# Substitutions in a nanobody against an Spx/MgsR family protein

The target is an Spx/MgsR family RNA polymerase-binding regulatory protein from Aestuariivirga sp.: MTIKLYGLSKCSTCQKATGWLDEHEIKHSFSDVKDNPVTKEQVATWSKSLGGWEKMINKAGYTWRGLPPEKTANLTEAKAVALAVANPSLIRRPLIEHKDGSVTVGFSKKIQDLLA

The starting binder was a nanobody (VHH): QVQLVESGGGSVQAGGSLRLSCAASGKFSRLKVHGWFRQAPGKEREGVAALNWYDDSTYYADSVKGRFTVSLDNAKNTVYLQMNSLKPEDTALYYCAALFYYEGSLLSSSKWKYWGQGTQVTVSA

Folding the sequences together gives this model.
């Protein structure tokens, strides 16, 4: 029914996504993951829908780089989900739950075309 | 259909104050990025102040820092520019501008999509 976005309110890509949706009059909701903690079930579902934790987790940011190597070594899906629950800023932003139940991350032109 | 209407301009002596208002009408309560620009005769339009409602950040041109304050009244869908310690150099046609979201420098006029008609501010020596 409603497109659901998850991310951080101060993230510029999240601001672009919500603003773009407002401009196009597309109904949506936005949840800041620091204000509204994600659940293990949500994150596991997102990871599965994306095709694995590597598609969900941002390894290029400061949060990943600041983690001890032992916490990021040899990740399984279960370990990656737990890590993302503990460190929600690792989840690529915005994470979008589409009306059909599919999940995407980011706000590329391709994603904008799907929503248009 | 975005309509922005400025008001509050006028003439004032140097050292005085004015408060400009920019009312958004219609479906534009969702405009989250707001700016004030000005254009003096024979000059290019320049950015004066901006407010990003998403993160409450504000931006000011160096020439107005400490003298001008941008603010938002959500209940009235109105953006204000409080201008204190006015100088003759502040004389210009002042425009409000708005966007649903912003990419780039908030003080660059080239990316702003919605504009008012302008309100004149004249500061006499």
């Amino acid at each position: 029914m409603t497109i659901k976005l998850y991310g951080l309110s101060k993230c510029s890509t999240c601001q672009k996504a919500t603003g773009w949706l407002d401009e196009h009059e597309i109904k949506h909701s936005f949840s800041d993951v620091k204000d509204n903690p994600v659940t293990k079930e949500q994150v596991a579902t997102w990871s599965k829908s994306l095709g694995g934790w590597e598609k969900m987790i941002n390894k290029a940011g400061y949060t990943w780089r600041g983690l001890p190597p032992e916490k990021t070594a040899n990740l399984t899906e279960a370990k990656a989900v737990a890590l993302a629950v503990a460190n929600p800023s690792l989840i690529r932003r915005p994470l979008i739950e589409h009306k059909d139940g599919s999940v995407t991350v980011g706000f590329s032109k391709k994603i904008q075309d799907l929503l248009a | 259909q975005v309509q922005l209407v400025e008001s509050g301009g006028g003439s004032v002596q140097a050292g005085g104050s004015l408060r400009l208002s920019c009312a958004a009408s219609g479906k534009f309560s969702r405009l989250k990025v707001h700016g004030w620009f000005r254009q003096a005769p024979g000059k290019e339009r320049e950015g004066v102040a901006a407010l990003n409602w998403y993160d409450d950040s504000t931006y000011y041109a160096d020439s107005v820092k400490g003298r001008f304050t941008v603010s938002l009244d959500n209940a009235k869908n109105t953006v204000y520019l409080q201008m204190n310690s006015l100088k003759p150099e502040d004389t210009a046609l002042y425009y409000c501008a708005a966007l649903f979201y912003y990419e780039g420098s908030l003080l660059s006029s080239s990316k702003w999509k919605y504009w008012g008609q302008g309100t004149q501010v004249t500061v006499s020596a």

The site considered here comprises the target's helical residues Ser12, Gln15, Lys16, Thr18, Gly19, Asp22 and Glu23, along with loop residues Ser9, Lys10 and Glu25. Numbering is sequential along each chain and follows no antibody scheme. Every structure and every effect on binding described here was computed, not measured.

Each mutant was made from, and compared with, the best design so far, called the current lead. The first lead was the starting nanobody, which could not be placed on the target with confidence.

## Asn52Arg/Phe100Leu/Tyr114Asp

The first mutant changed the binder's Asn52 in CDR2 and Phe100 and Tyr114 in CDR3, none of which had assignable contacts. It underperformed the starting design in silico and was dropped. Its placement was also uncertain, leaving no structural basis for blaming any one substitution.

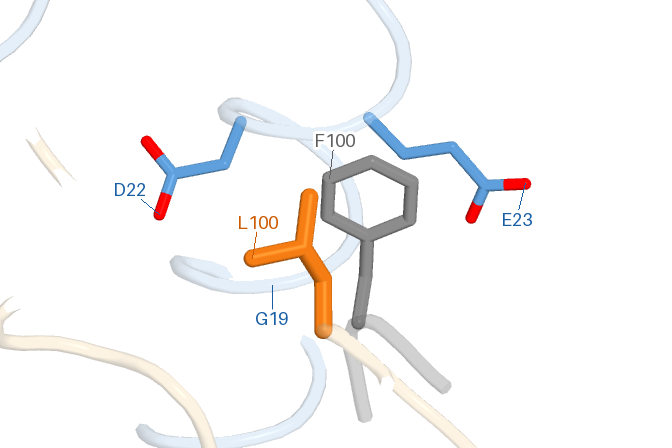
Phe100Leu with target Gly19, Asp22 and Glu23, showing the old side chain in gray, the new one in orange and the target's residues in blue. Throughout, dashed lines are the polar contacts of just the one model drawn; some don't hold up in repeat predictions, and the text doesn't count them.

## Asp56Gly/Leu99Ala/Trp112Tyr

These substitutions trimmed Asp56 in CDR2 and Leu99 and Trp112 in CDR3, whose contacts were likewise unknown. The mutant outperformed the starting design in silico and became the current lead.

The nanobody now had a credible pose, although none of the new residues consistently touched the target. Smaller side chains may have let the loops settle differently, but the individual contributions could not be separated.

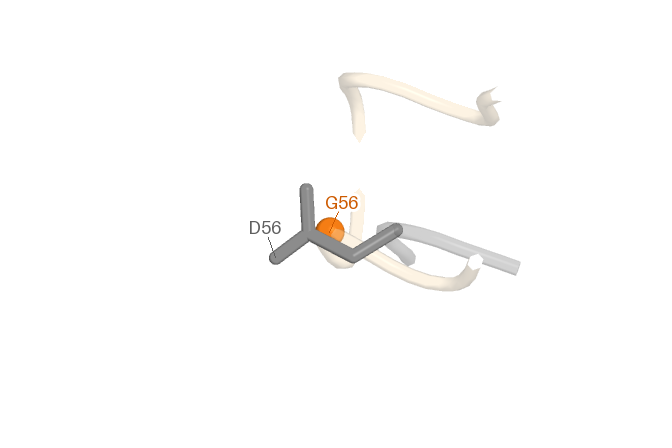
Asp56Gly, with no target residue near enough to be drawn.

## Tyr101Ala

In the current lead, Tyr101 of CDR3 rested against the target's Lys16, Gly19 and Trp20. Cutting it back to alanine gave a mutant that underperformed by a wide margin in silico, so tyrosine stayed.

No reliable pose remained. An aromatic ring can cover the hydrocarbon part of a lysine and the helix surface that a glycine leaves exposed, and alanine's methyl group was probably too small to do so.

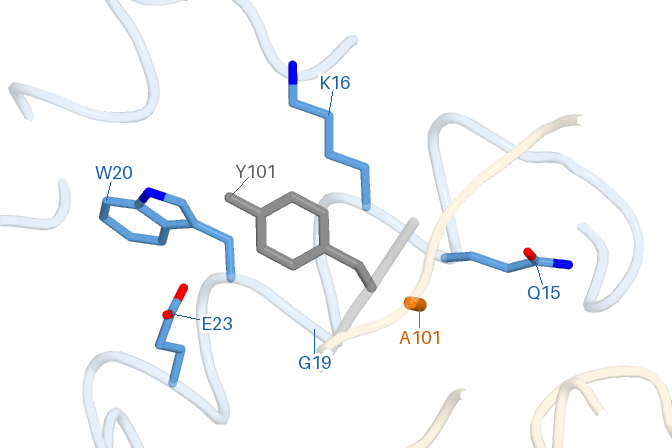
Tyr101Ala laid onto the earlier design's pose, with target Gln15, Lys16, Gly19, Trp20 and Glu23.

## Tyr102Val

The next CDR3 residue, Tyr102, had no persistent contact with the target. With valine in its place, the mutant outperformed the current lead in silico and replaced it.

Valine made no lasting contact either, so the interface did not explain the gain. Neighboring tyrosines could evidently have very different roles.

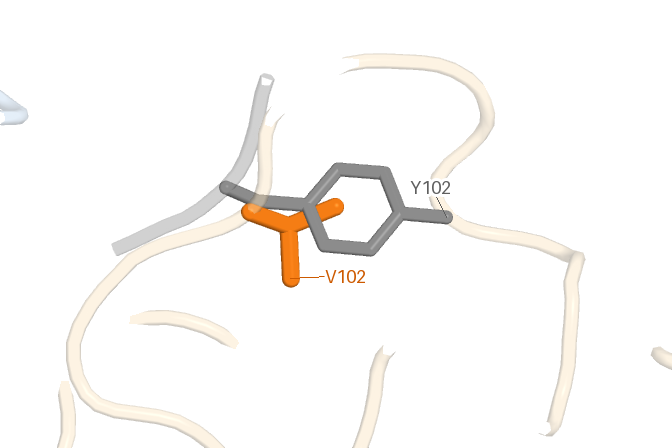
Tyr102Val, with no target residue in drawing range.

## Leu106Gly/Ser108Asp

Neither Leu106 nor Ser108, both in CDR3, engaged the target steadily. In silico, the double mutant outperformed the current lead, and both substitutions were carried forward.

The new residues formed no stable contacts, but others changed. The binder's Tyr101 gained packing against target Gln15 and left Gly19 and Trp20, while the binder's Glu103 lost a salt bridge to target Lys16. This suggested an indirect adjustment of CDR3, and showed that a design could improve while giving up a salt bridge.

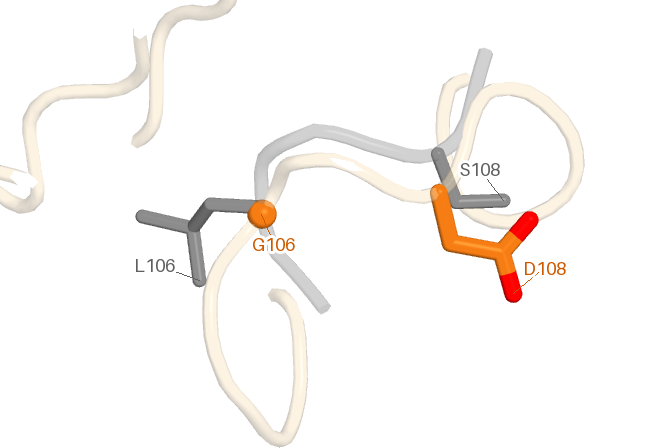
Leu106Gly/Ser108Asp, with no target residue close enough to appear.

## Phe100Leu/Tyr114Glu

In CDR3, Phe100 lay against the target's Gly19, Asp22 and Glu23, whereas Tyr114 had no regular partner. The mutant heavily underperformed the current lead in silico and was set aside.

It could no longer be positioned reliably. Loss of the phenylalanine ring was the more obvious suspect, but the added negative charge at 114 might also have mattered near this acidic part of the target.

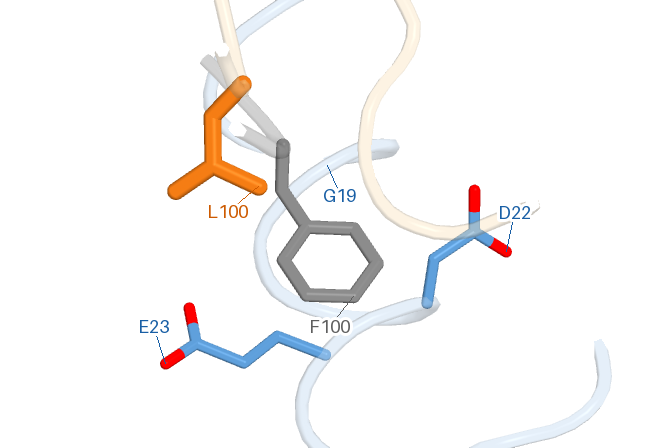
Phe100Leu beside target Gly19, Asp22 and Glu23.

## Phe28Gly/Ser105Asp/Ser109Pro

Phe28 in CDR1 and Ser105 and Ser109 in CDR3 all lacked sustained target contacts. Changed together, they yielded a mutant that outperformed in silico and took over as the current lead.

The replacements did not settle against the target, but a salt bridge appeared between the binder's Lys27 and target Glu25. Glycine at 28 may have freed its neighbor to reach across, and proline may have stiffened CDR3, though neither effect was isolated.

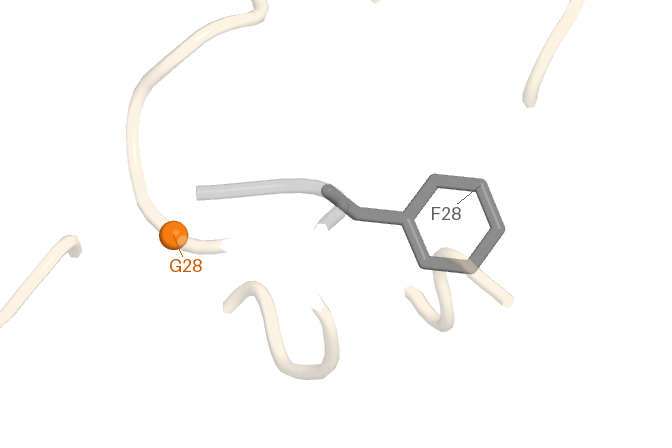
Phe28Gly, with the old binder laid onto the new pose and no target residue near enough to show.

## Trp53Ala

Trp53 sat in CDR2 without consistently touching the target. The alanine mutant outperformed the current lead in silico, and the substitution was kept.

Ala53 had no steady partner either. Removing a bulky ring might have helped the adjacent CDR2 residues sit against the target, but no contact change supported that idea.

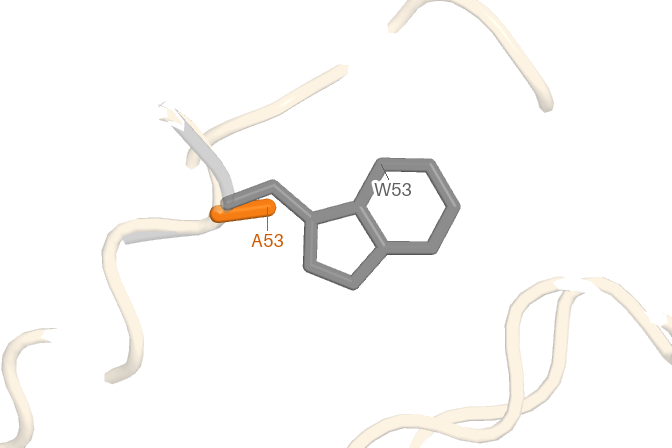
Trp53Ala, with no target residue within drawing distance.

## Asn52Gln

Asn52 of CDR2 formed a hydrogen bond with target Gln15. Glutamine offers the same amide on a side chain one carbon longer. This mutant underperformed sharply in silico and was discarded.

Gln52 held no stable contact, and the pose shifted. The binder's Tyr54 lost its packing on target Thr18 and its hydrogen bond to the Gly19 backbone, moving against Lys16 instead. The binder's Arg30 traded a hydrogen bond to the backbone of target Asp22 for a salt bridge with that residue, and Phe100 gained a backbone hydrogen bond to target Glu23. These gains did not compensate, suggesting that the amide needed asparagine's shorter reach.

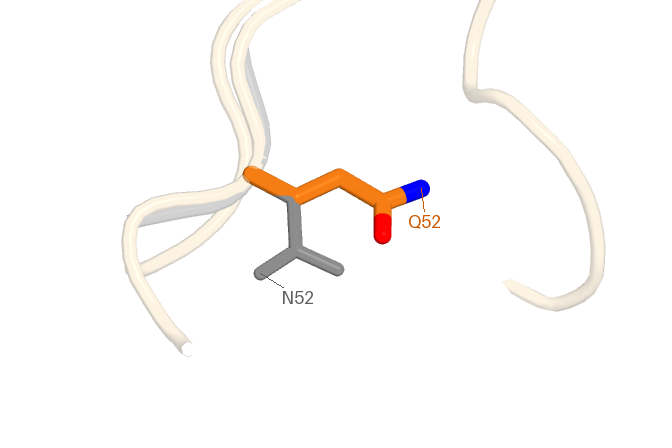
Asn52Gln, with the old binder laid onto the new pose and no target residue close enough to be drawn.

## Asp55Thr

Asp55, also in CDR2, leaned on target Lys10 and hydrogen-bonded to Gln15. In silico, the threonine mutant underperformed the current lead by a large margin, and aspartate was retained.

Thr55 still met Lys10 but lost the bond to Gln15. Tyr54 came off target Thr18, and Arg30 again swapped its bond to the Asp22 backbone for a salt bridge. A neutral, branched side chain was probably a poor substitute for a carboxylate that could accept a hydrogen bond while sitting near a lysine.

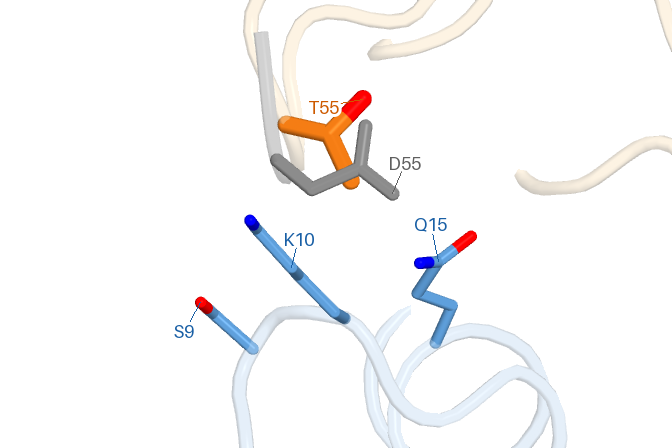
Asp55Thr with target Ser9, Lys10 and Gln15.

## Phe100Leu

Here Phe100, the CDR3 residue covering target Gly19, Asp22 and Glu23, was changed alone. The mutant greatly underperformed in silico, leaving the current lead in place.

No dependable pose was found, so this substitution was enough to undo the modelled interface, and it may have done the same alongside Tyr114Glu. Leucine is hydrophobic too, but it presumably could not match a flat ring lying over the glycine.

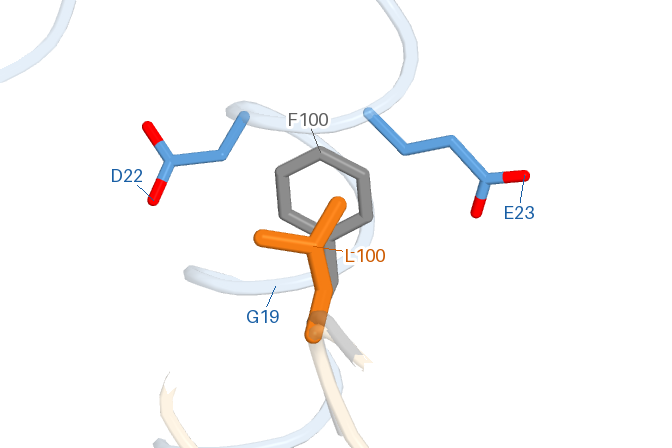
Phe100Leu alongside target Gly19, Asp22 and Glu23.

## Asp55Gly

This substitution removed the CDR2 side chain that contacted target Lys10 and hydrogen-bonded to Gln15. The mutant underperformed the current lead in silico, though less severely than Asp55Thr, and was not kept.

Gly55 only grazed target Ser9, Lys10 and Gln15. Both replacements lost the hydrogen bond, which supported a role for the carboxylate. Glycine may have cost less because it left the loop flexible, whereas threonine also disturbed its neighbors.

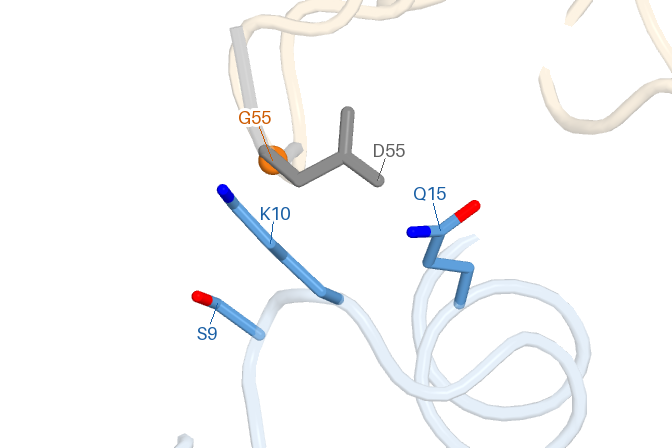
Asp55Gly with target Ser9, Lys10 and Gln15.

## Tyr54Glu/Phe100Tyr

Tyr54 in CDR2 lay against target Gln15 and Thr18 and hydrogen-bonded to the Gly19 backbone, while Phe100 in CDR3 covered Gly19, Asp22 and Glu23. The double mutant underperformed substantially in silico and was rejected.

Its position on the target was uncertain. Glutamate lacks tyrosine's ring and hydrogen-bond donor, and an added hydroxyl at 100 may have crowded the helix. Either substitution, or both, could have been responsible.

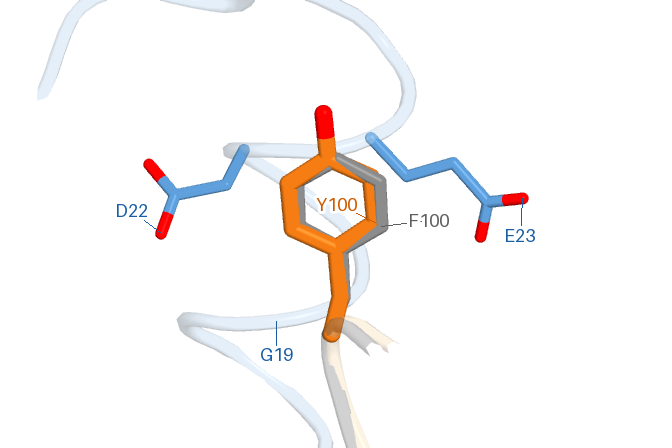
Phe100Tyr near target Gly19, Asp22 and Glu23.

## Asn52Arg/Asp55Tyr

Both of these CDR2 residues hydrogen-bonded to target Gln15, and Asp55 also touched Lys10. Enlarging them produced a mutant that severely underperformed in silico, so the current lead stood.

The model offered no trustworthy pose. The larger side chains probably fitted poorly around Gln15, and the more positive loop may have been unfavorable near Lys10, but their effects could not be told apart.

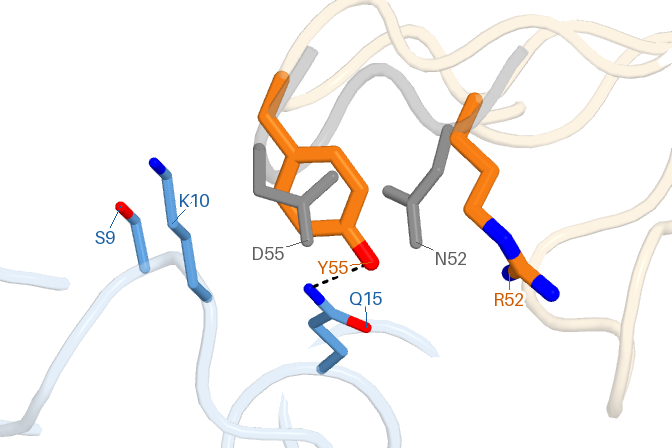
Asn52Arg/Asp55Tyr with target Ser9, Lys10 and Gln15.

## Asp55Tyr/Tyr101His

This mutant altered Asp55, CDR2's link to target Lys10 and Gln15, and Tyr101, which packed against Gln15 and Lys16 from CDR3. It underperformed the current lead in silico by a long way and was dropped.

Again the nanobody could not be placed confidently. Tyrosine removed the carboxylate at 55, and histidine offered a smaller, more polar ring at 101. Earlier single mutants had shown both positions to be sensitive, so neither could be singled out.

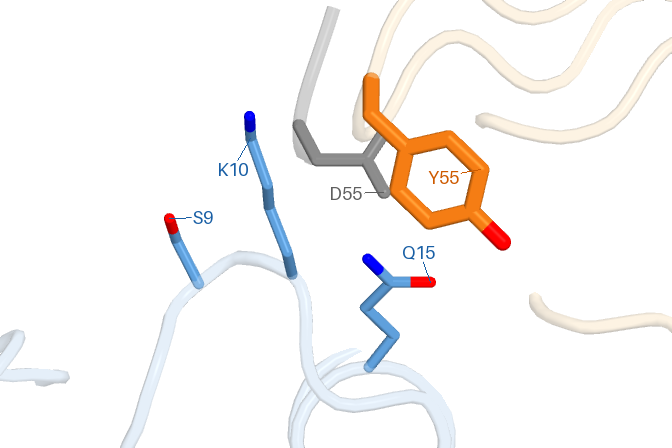
Asp55Tyr beside target Ser9, Lys10 and Gln15.

## The final design

The best design overall was the lead that emerged from Trp53Ala: QVQLVESGGGSVQAGGSLRLSCAASGKGSRLKVHGWFRQAPGKEREGVAALNAYDGSTYYADSVKGRFTVSLDNAKNTVYLQMNSLKPEDTALYYCAAAFYVEGDGLDPSKYKYWGQGTQVTVSA

It carried Phe28Gly, Trp53Ala, Asp56Gly, Leu99Ala, Tyr102Val, Ser105Asp, Leu106Gly, Ser108Asp, Ser109Pro and Trp112Tyr. It far outperformed the starting nanobody in silico, and its interface was predicted with confidence. None of the substituted residues steadily touched the target, so they probably helped by changing how the original contact residues were presented.

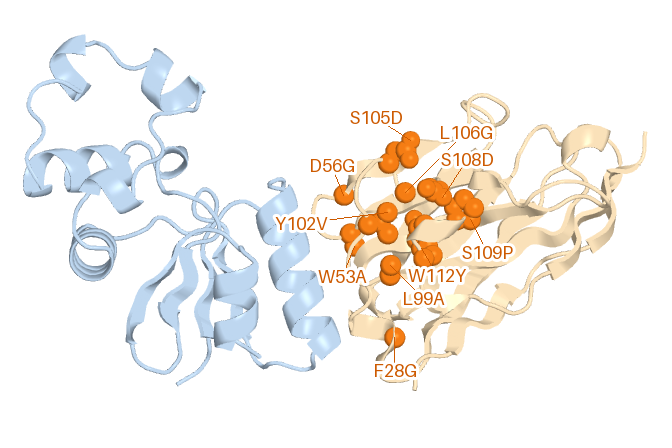
The whole final complex, with the target in pale blue, the binder in pale orange and side chains that differ from the start as orange spheres.

## What this target wants from a binder

The predictions favor aromatic side chains against the target's helix: phenylalanine at binder position 100 over Gly19, Asp22 and Glu23, and tyrosine at 101 against Gln15 and Lys16. Tyr54 adds packing on Gln15 and Thr18 and a hydrogen bond to the Gly19 backbone, although it was never changed alone.

They also favor short polar side chains around target Gln15, namely asparagine at 52 and aspartate at 55, the latter also meeting Lys10. At the acidic end of the site, the binder's Arg30 hydrogen-bonds to the Asp22 backbone and its Lys113 forms a salt bridge with Glu23, but neither was tested by substitution.

For predicted binding, the changes to avoid are losing the ring at 100 or 101, lengthening the side chain at 52 and removing the carboxylate at 55. Even a conservative swap can be costly at these contacts, and a new salt bridge need not make up for it. The predictions instead favor exploring loop positions outside the interface, where replacing a bulky side chain with a smaller one repeatedly accompanied improvement.